# Side-chain swaps in a minibinder for a secreted protein

The surface this binder covers is a largely helical patch on a secreted protein, where nonpolar side chains lie among glutamines and charged residues. The binder has 68 residues and four helices.

Target sequence: MQQTEFAFVLPQGYVDPEGNIHREGVMRLATAYDEITPMRDPRVQRNPGYLVIILLSRVITQLGSLEQVNTKMIEGLFSGDLLYLQDFYQRINQNGHSRLRVACPHCEGEFEVETVPVGE

Starting binder: SNYAYSPAFLAMQDPEEFEEFLRENPEVWRRLLRALDENGGVSPEVLAAYAEFVAALREFVERKRRQQ

The predicted pose of the binder on its target:
Amino acid sequence: MQQTEFAFVLPQGYVDPEGNIHREGVMRLATAYDEITPMRDPRVQRNPGYLVIILLSRVITQLGSLEQVNTKMIEGLFSGDLLYLQDFYQRINQNGHSRLRVACPHCEGEFEVETVPVGE
Amino acid sequence: SNYAYSPAFLAMQDPEEFEEFLRENPEVWRRLLRALDENGGVSPEVLAAYAEFVAALREFVERKRRQQ
């Protein structure tokens, strides 16, 4: 059985509006859909760095007892936690994952759309 | 490395370089945005536009590394 969800523990933790600290969470592998569709968001068009915020909000499926992870929560993370999550994202998606391999007349000549994770 | 050519990975590793890429390559950016607007999802047209975007990103990154 191939693992597609990975548990993490934030160094500091997300502090919710009630003051509770949420450190444990789950991140799933990203798909091509996850990496392409945020490109359209007006916030990314104004600030390309916002791509990271949207992407993390899509792939983090659990953060403590919170029912949904949204972009406001990701914006509210301590900077060390945000950097930790970016590194975590890259590590779990680095090995054997489908990257969108795309062909164009001037490139590698093949096009591949991933719907199933590859690798561990 | 193949991961160096992912837009998400570049945005995470070097957000200023990602912004520079977008400024220097407005046509591939605009075409991707148009394809996304017209298709409402991941379609062959969106994937083709994304392919050109990634190819431009690869060329940009390779050029930058040659200049170091």

All structures and effects here come from computation, with none measured by experiment. Each mutant is compared with the baseline, the best design so far. Swaps are always in the binder, and the residues they contact are the target's.

## N2K + L33F + L47V

In helix 3, binder L33 rests against target Q45. L47 in helix 4 grazes target I36, L100 and V102, while loop residue N2 has no steady partner. What does swapping all three do?

The mutant is predicted to be deleterious. The binder shifts, with F33 against target R40, V47 against V102 and K2 brushing Q94. No single swap can be blamed.

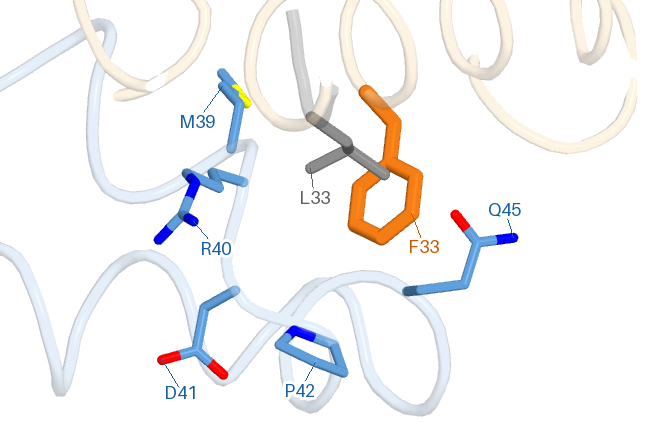
L33F near target M39, R40 and Q45, with the old side chain gray, the new one orange and target residues blue. Dashes in these pictures mark polar contacts in a single prediction; a bond that most other predictions lack is treated as absent in the text.

## S6N + G40P

Both positions lie in loops, where S6 skims target E35 and G40 makes no lasting contact. Do asparagine and proline matter here?

The predicted effect is neutral. N6 hydrogen-bonds to target E35, but an exposed bond may gain little over bonding to water. P40 finds no partner.

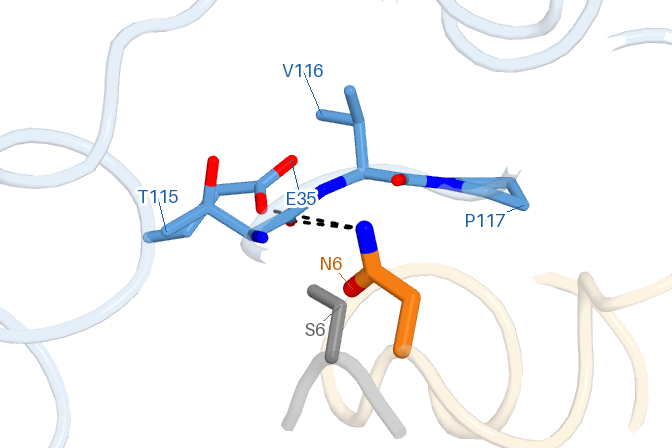
S6N with target E35, T115, V116 and P117.

## A8F + M12D + Y50F

In helix 1, A8 lightly touches target E35, L51, L55 and Y89, and M12 nestles among V52, Q86, Y89 and Q90. Y50 in helix 4 meets target I36. How do two phenylalanines and an aspartate fare?

They are predicted to be strongly deleterious, leaving no reliable binding arrangement. Burying a charge at 12 or crowding position 8 could explain this.

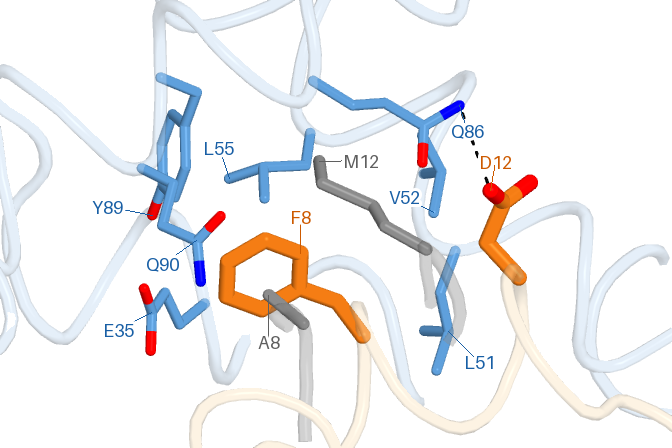
M12D and A8F among target V52, L55, Q86 and Y89.

## L36F + D37L

On helix 3, L36 lies against target I36 and R40, and D37 forms a salt bridge with that arginine. Can more nonpolar bulk serve instead?

The prediction is strongly deleterious, and the binder cannot be placed with confidence. Leucine cannot pair with a charge, and the ring may fit poorly.

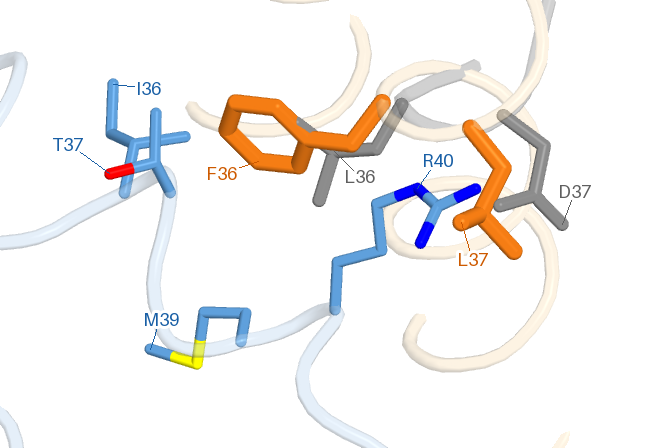
L36F and D37L, laid onto the baseline's pose, near target I36 and R40.

## L33S + E52W

Binder L33 contacts target Q45, while E52 in helix 4 has no steady contact. What follows from shrinking one and enlarging the other?

This pair is predicted to be deleterious. W52 reaches target P105 and H106, and binder A55 meets F111, but S33 hardly touches Q45. The additions may not repay the lost leucine packing.

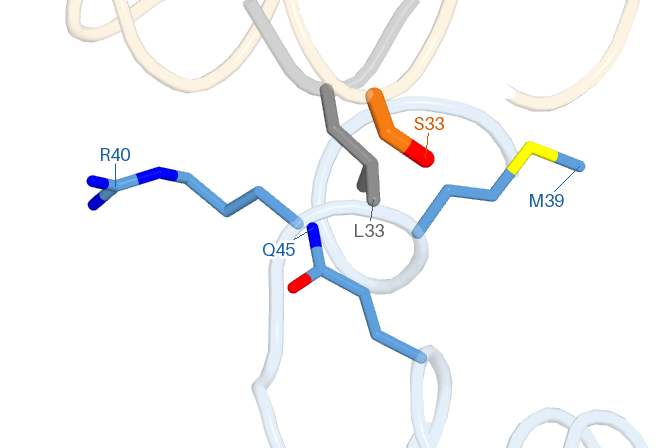
L33S beside target M39, R40 and Q45.

## F9L + F18Q + E19D

F9 in helix 1 leans on target Y89, Q90 and N93. In helix 2, F18 covers target P48 and L51, and E19 also meets P48. What happens with smaller side chains?

A strongly deleterious effect is predicted, with no dependable model of the complex. Removing two aromatic rings probably strips away too much nonpolar contact.

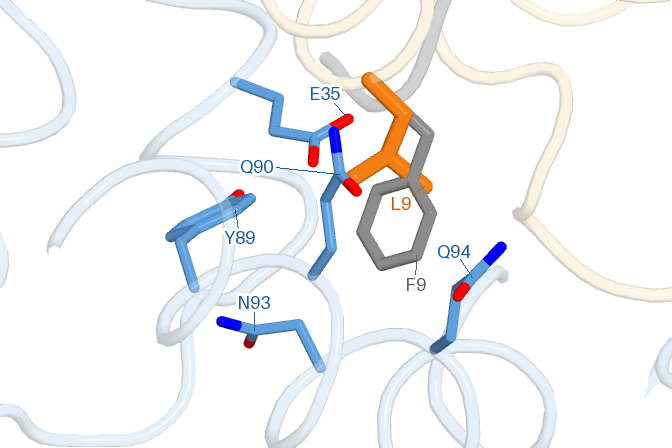
F9L near target Y89, Q90 and N93.

## A8V + W29Y

A8 only skims target E35, L51, L55 and Y89, while W29 in helix 3 lies on M39 and Q45. How do valine and tyrosine compare?

The pair is predicted to be beneficial and becomes the baseline. V8 sits against target E35, L55 and Y89, and Y29 hydrogen-bonds to the backbone of M39. Binder F18 also gains target M39, and binder L36 gains T37. Better filling, the new bond or both may be responsible.

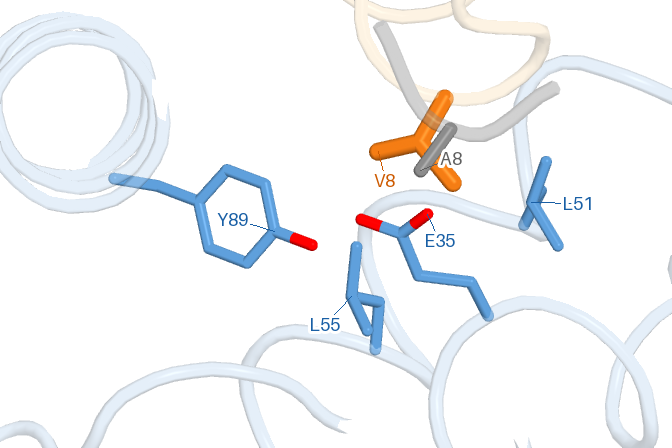
A8V among target E35, L51, L55 and Y89.

## Q13H + D37E + V54L

Q13 in helix 1 hydrogen-bonds to target Q90, D37 pairs with R40, and V54 in helix 4 touches V113. Are similar residues interchangeable here?

These swaps are predicted to be deleterious. H13 keeps the bond and L54 adds target F111, but the binder shifts, E37 loses the salt bridge and binder F9 leaves target Y89. The right charge may also need the right reach.

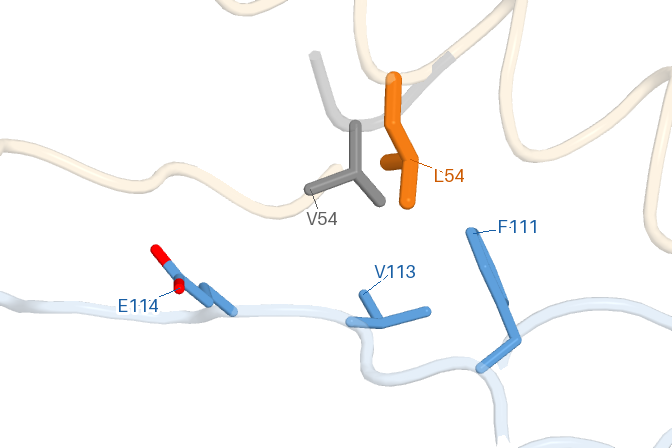
V54L beside target F111 and V113.

## Q13Y + L33M + D37I

Q13 bonds to target Q90, L33 now rests on R40 and Q45, and D37 pairs with R40. What do tyrosine, methionine and isoleucine bring?

The computed effect is deleterious. In a shifted pose, Y13 bonds to target D87 and helix 1 gains other contacts, though F9 loses target Y89. M33 merely brushes the target and I37 has no partner, so a loosened helix 3 may be the cost.

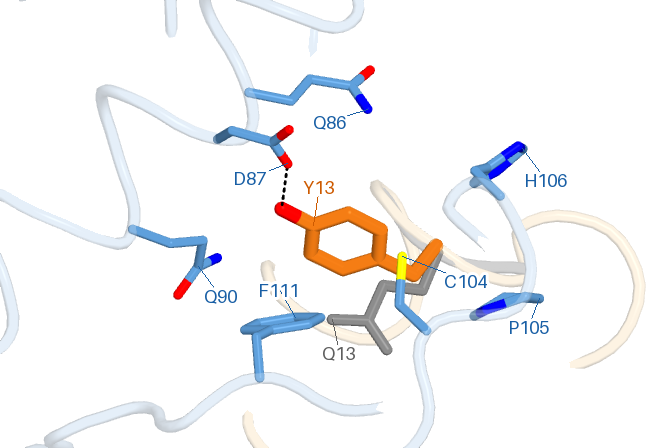
Q13Y near target D87, Q90 and P105, with the old binder laid onto the new pose.

## F18M + L32F

F18 spans target M39, P48 and L51, and L32 in helix 3 also touches M39. What if the ring sits at 32 instead of 18?

The exchange is predicted to be strongly deleterious. The binder moves and F32 adds target I36, but M18 retains only P48. A flexible chain probably covers this patch less well than a broad ring.

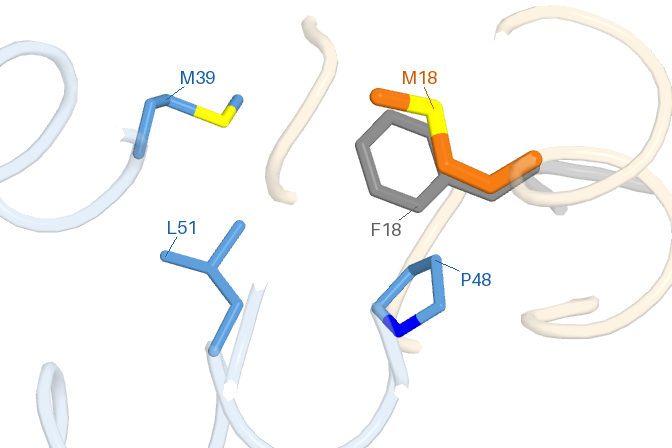
F18M with target M39, P48 and L51.

## N2M + V46P

N2 grazes target P117 and E120, and V46 in helix 4 grazes I36. Do such light contacts leave room for change?

The mutant is predicted to be deleterious. Neither new residue holds a contact, binder Y29 loses its bond to target M39, and binder L36 leaves T37. Proline lacks a backbone NH and may disturb the helix, with effects further away.

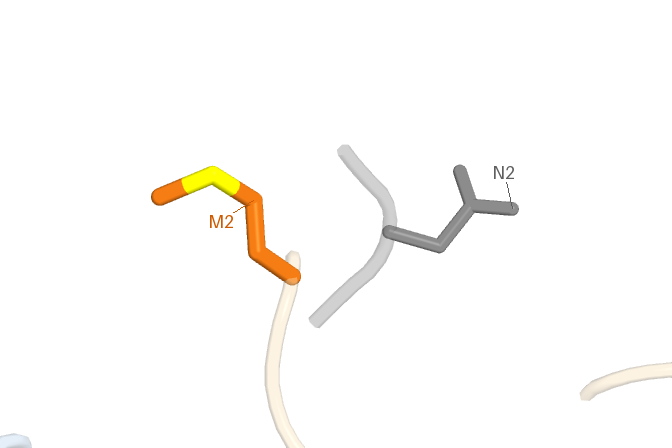
N2M, with the old binder laid onto the new pose and no target residue close enough to draw.

## L32Q + R58Y

L32 lies against target M39, while R58 in helix 4 has no steady partner. How do glutamine and tyrosine do?

Their predicted effect is strongly deleterious. Q32 still meets target M39, and Y58 finds no partner. Binder L33 and Y50 gain M39 as F18 loses it. A polar amide may suit the methionine poorly, though the contacts do not explain so large a drop.

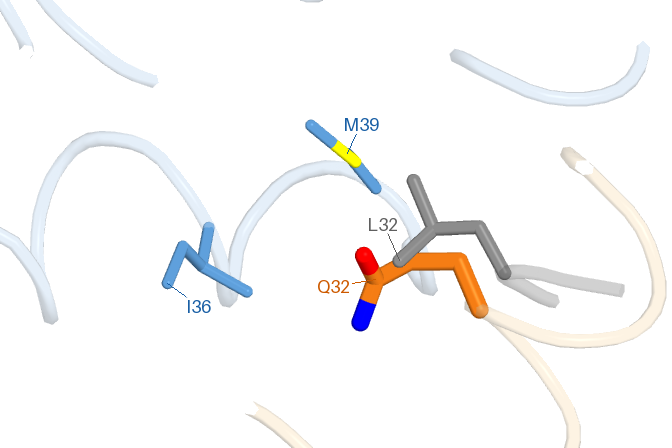
L32Q beside target I36 and M39.

## F18A + E19A + L22V

All three helix 2 residues touch target P48, and F18 also reaches M39 and L51. What does trimming them do?

It is predicted to be strongly deleterious. A19 stays on target P48, but A18 and V22 scarcely reach it. The binder shifts, and its Q13 loses target Q90. The missing ring is a likely contributor.

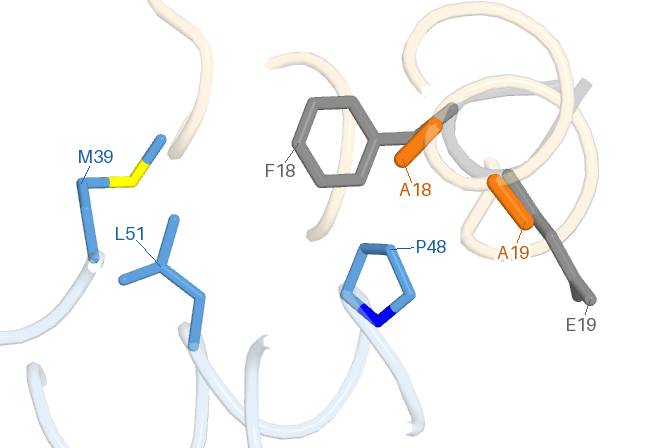
F18A and E19A near target M39, P48 and L51.

## V8I + Y29H

V8 contacts target E35, L55 and Y89, and Y29 bonds to the M39 backbone. How do isoleucine and histidine compare?

The prediction is strongly deleterious. I8 adds target L51, but H29 loses steady contact and the pose changes. Histidine may be too short for the bond, or isoleucine may push the binder aside.

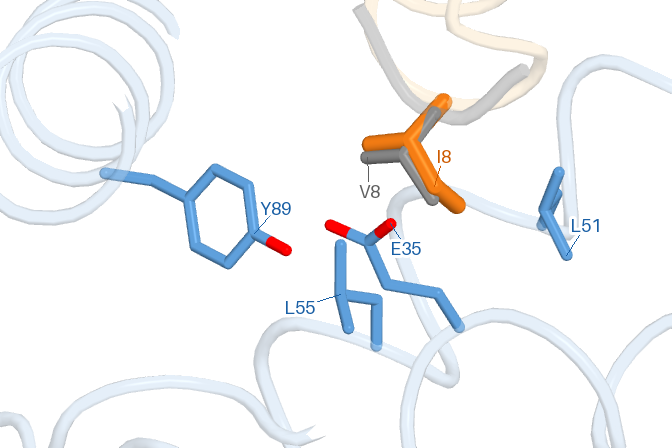
V8I among target E35, L51, L55 and Y89.

## N2H + Y50F

N2 skims target P117 and E120, and Y50 rests on I36 and L100. What comes of adding an imidazole and removing a hydroxyl?

The pair is predicted to be deleterious. H2 has no steady contact, F50 keeps only target I36, and binder Q13 loses packing with target Q90 as the pose shifts. The hydroxyl may help seat helix 4, but its effect is not isolated.

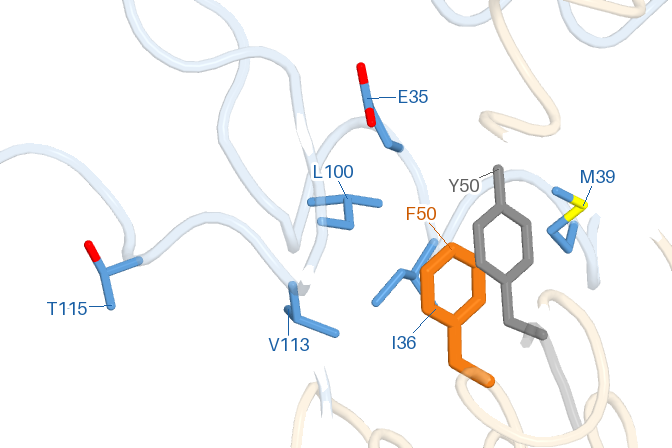
Y50F near target I36, M39 and L100.

## S6N + E19A + V42L

S6 grazes target E35, E19 meets P48, and V42, in the loop after helix 3, touches Y33. How does this combination fare?

It is predicted to be beneficial, and all three swaps enter the baseline. N6 and A19 keep the old contacts, while L42 spreads across target A32, Y33 and I36. The binder shifts, and its L36 leaves target I36. Leucine's longer reach is a plausible reason, though it was not tested alone.

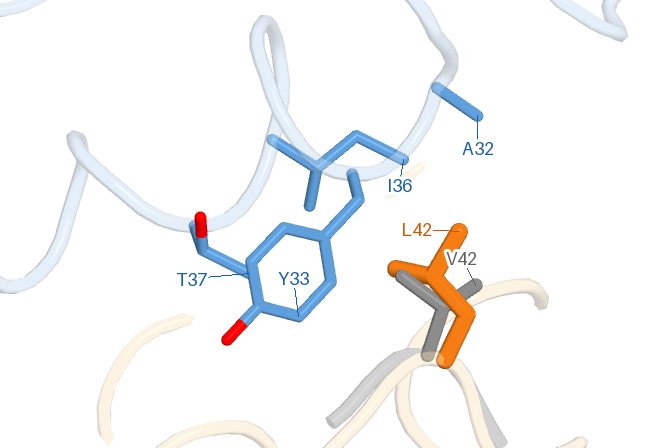
V42L with target A32, Y33 and I36, with the old binder laid onto the new pose.

## V8P + F9I + R65N

V8 contacts target E35, L55 and Y89, F9 lies on Y89 and Q90, and R65 in helix 4 has no steady partner. What do proline, isoleucine and asparagine change?

The mutant is predicted to be deleterious. The pose moves and P8 loses target Y89, although I9 keeps its partners and binder M12 gains contacts. N65 remains unengaged. Poorer coverage of the target tyrosine may be the cause.

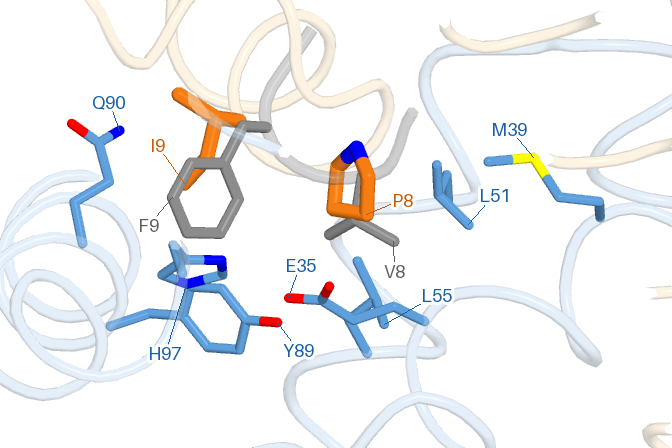
V8P and F9I near target E35, L55, Y89 and Q90.

## A19G + L22H

Both A19 and L22 touch target P48. What happens with glycine and histidine?

The predicted result is neutral, so the baseline stays. H22 keeps target P48 while G19 lets go. In the shifted pose, binder P7 and Y29 pack against target M39 as F18 leaves it, so gains and losses may cancel.

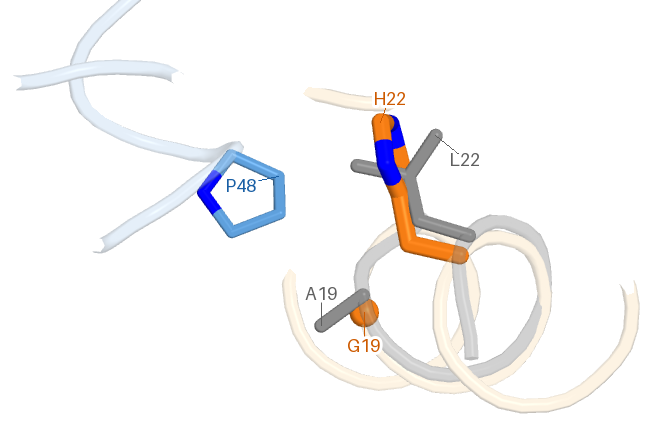
L22H and A19G beside target P48, with the old binder laid onto the new pose.

## What this target wants from a binder

The best design carries S6N + A8V + E19A + W29Y + V42L. It is predicted to be far better than the start, with a confidently modelled interface.

Final binder: SNYAYNPVFLAMQDPEEFAEFLRENPEVYRRLLRALDENGGLSPEVLAAYAEFVAALREFVERKRRQQ

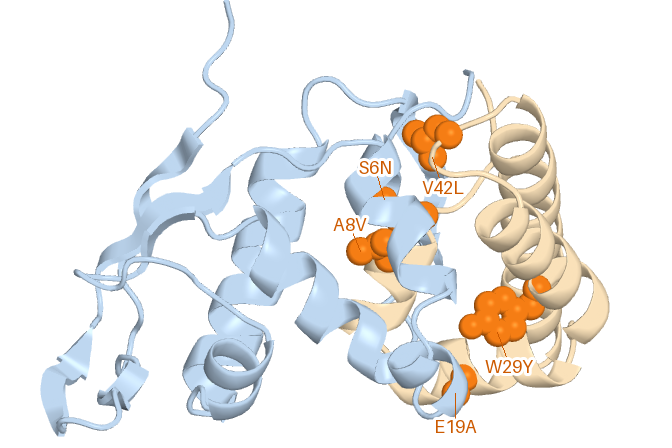
The final complex, with the target pale blue, the binder pale orange and side chains that differ from the start as orange spheres.

Because swaps came in groups, preferences at single positions are inferences. On helix 1, the predictions favor compact V8, aromatic F9 and uncharged M12 around target Y89, with Q13 bonding to target Q90. On helix 2, they favor a ring at 18 over target M39, P48 and L51, while binder positions 19 and 22 appear more tolerant.

Target M39 suits nonpolar neighbors such as binder L32 and F53, with Y29 bonding to its backbone. Target R40 suits binder L33 and L36 alongside it and D37 as its charge partner. Binder L42 and Y50 cover target I36, with the leucine extending to A32 and Y33.

The predictions disfavor mutants that remove the rings at binder positions 9 and 18, put charge at 12 or polarity at 32, or replace Y29, L33, D37 or Y50 in the ways tried. New contacts at the edge do not appear to repay losses in these central ones.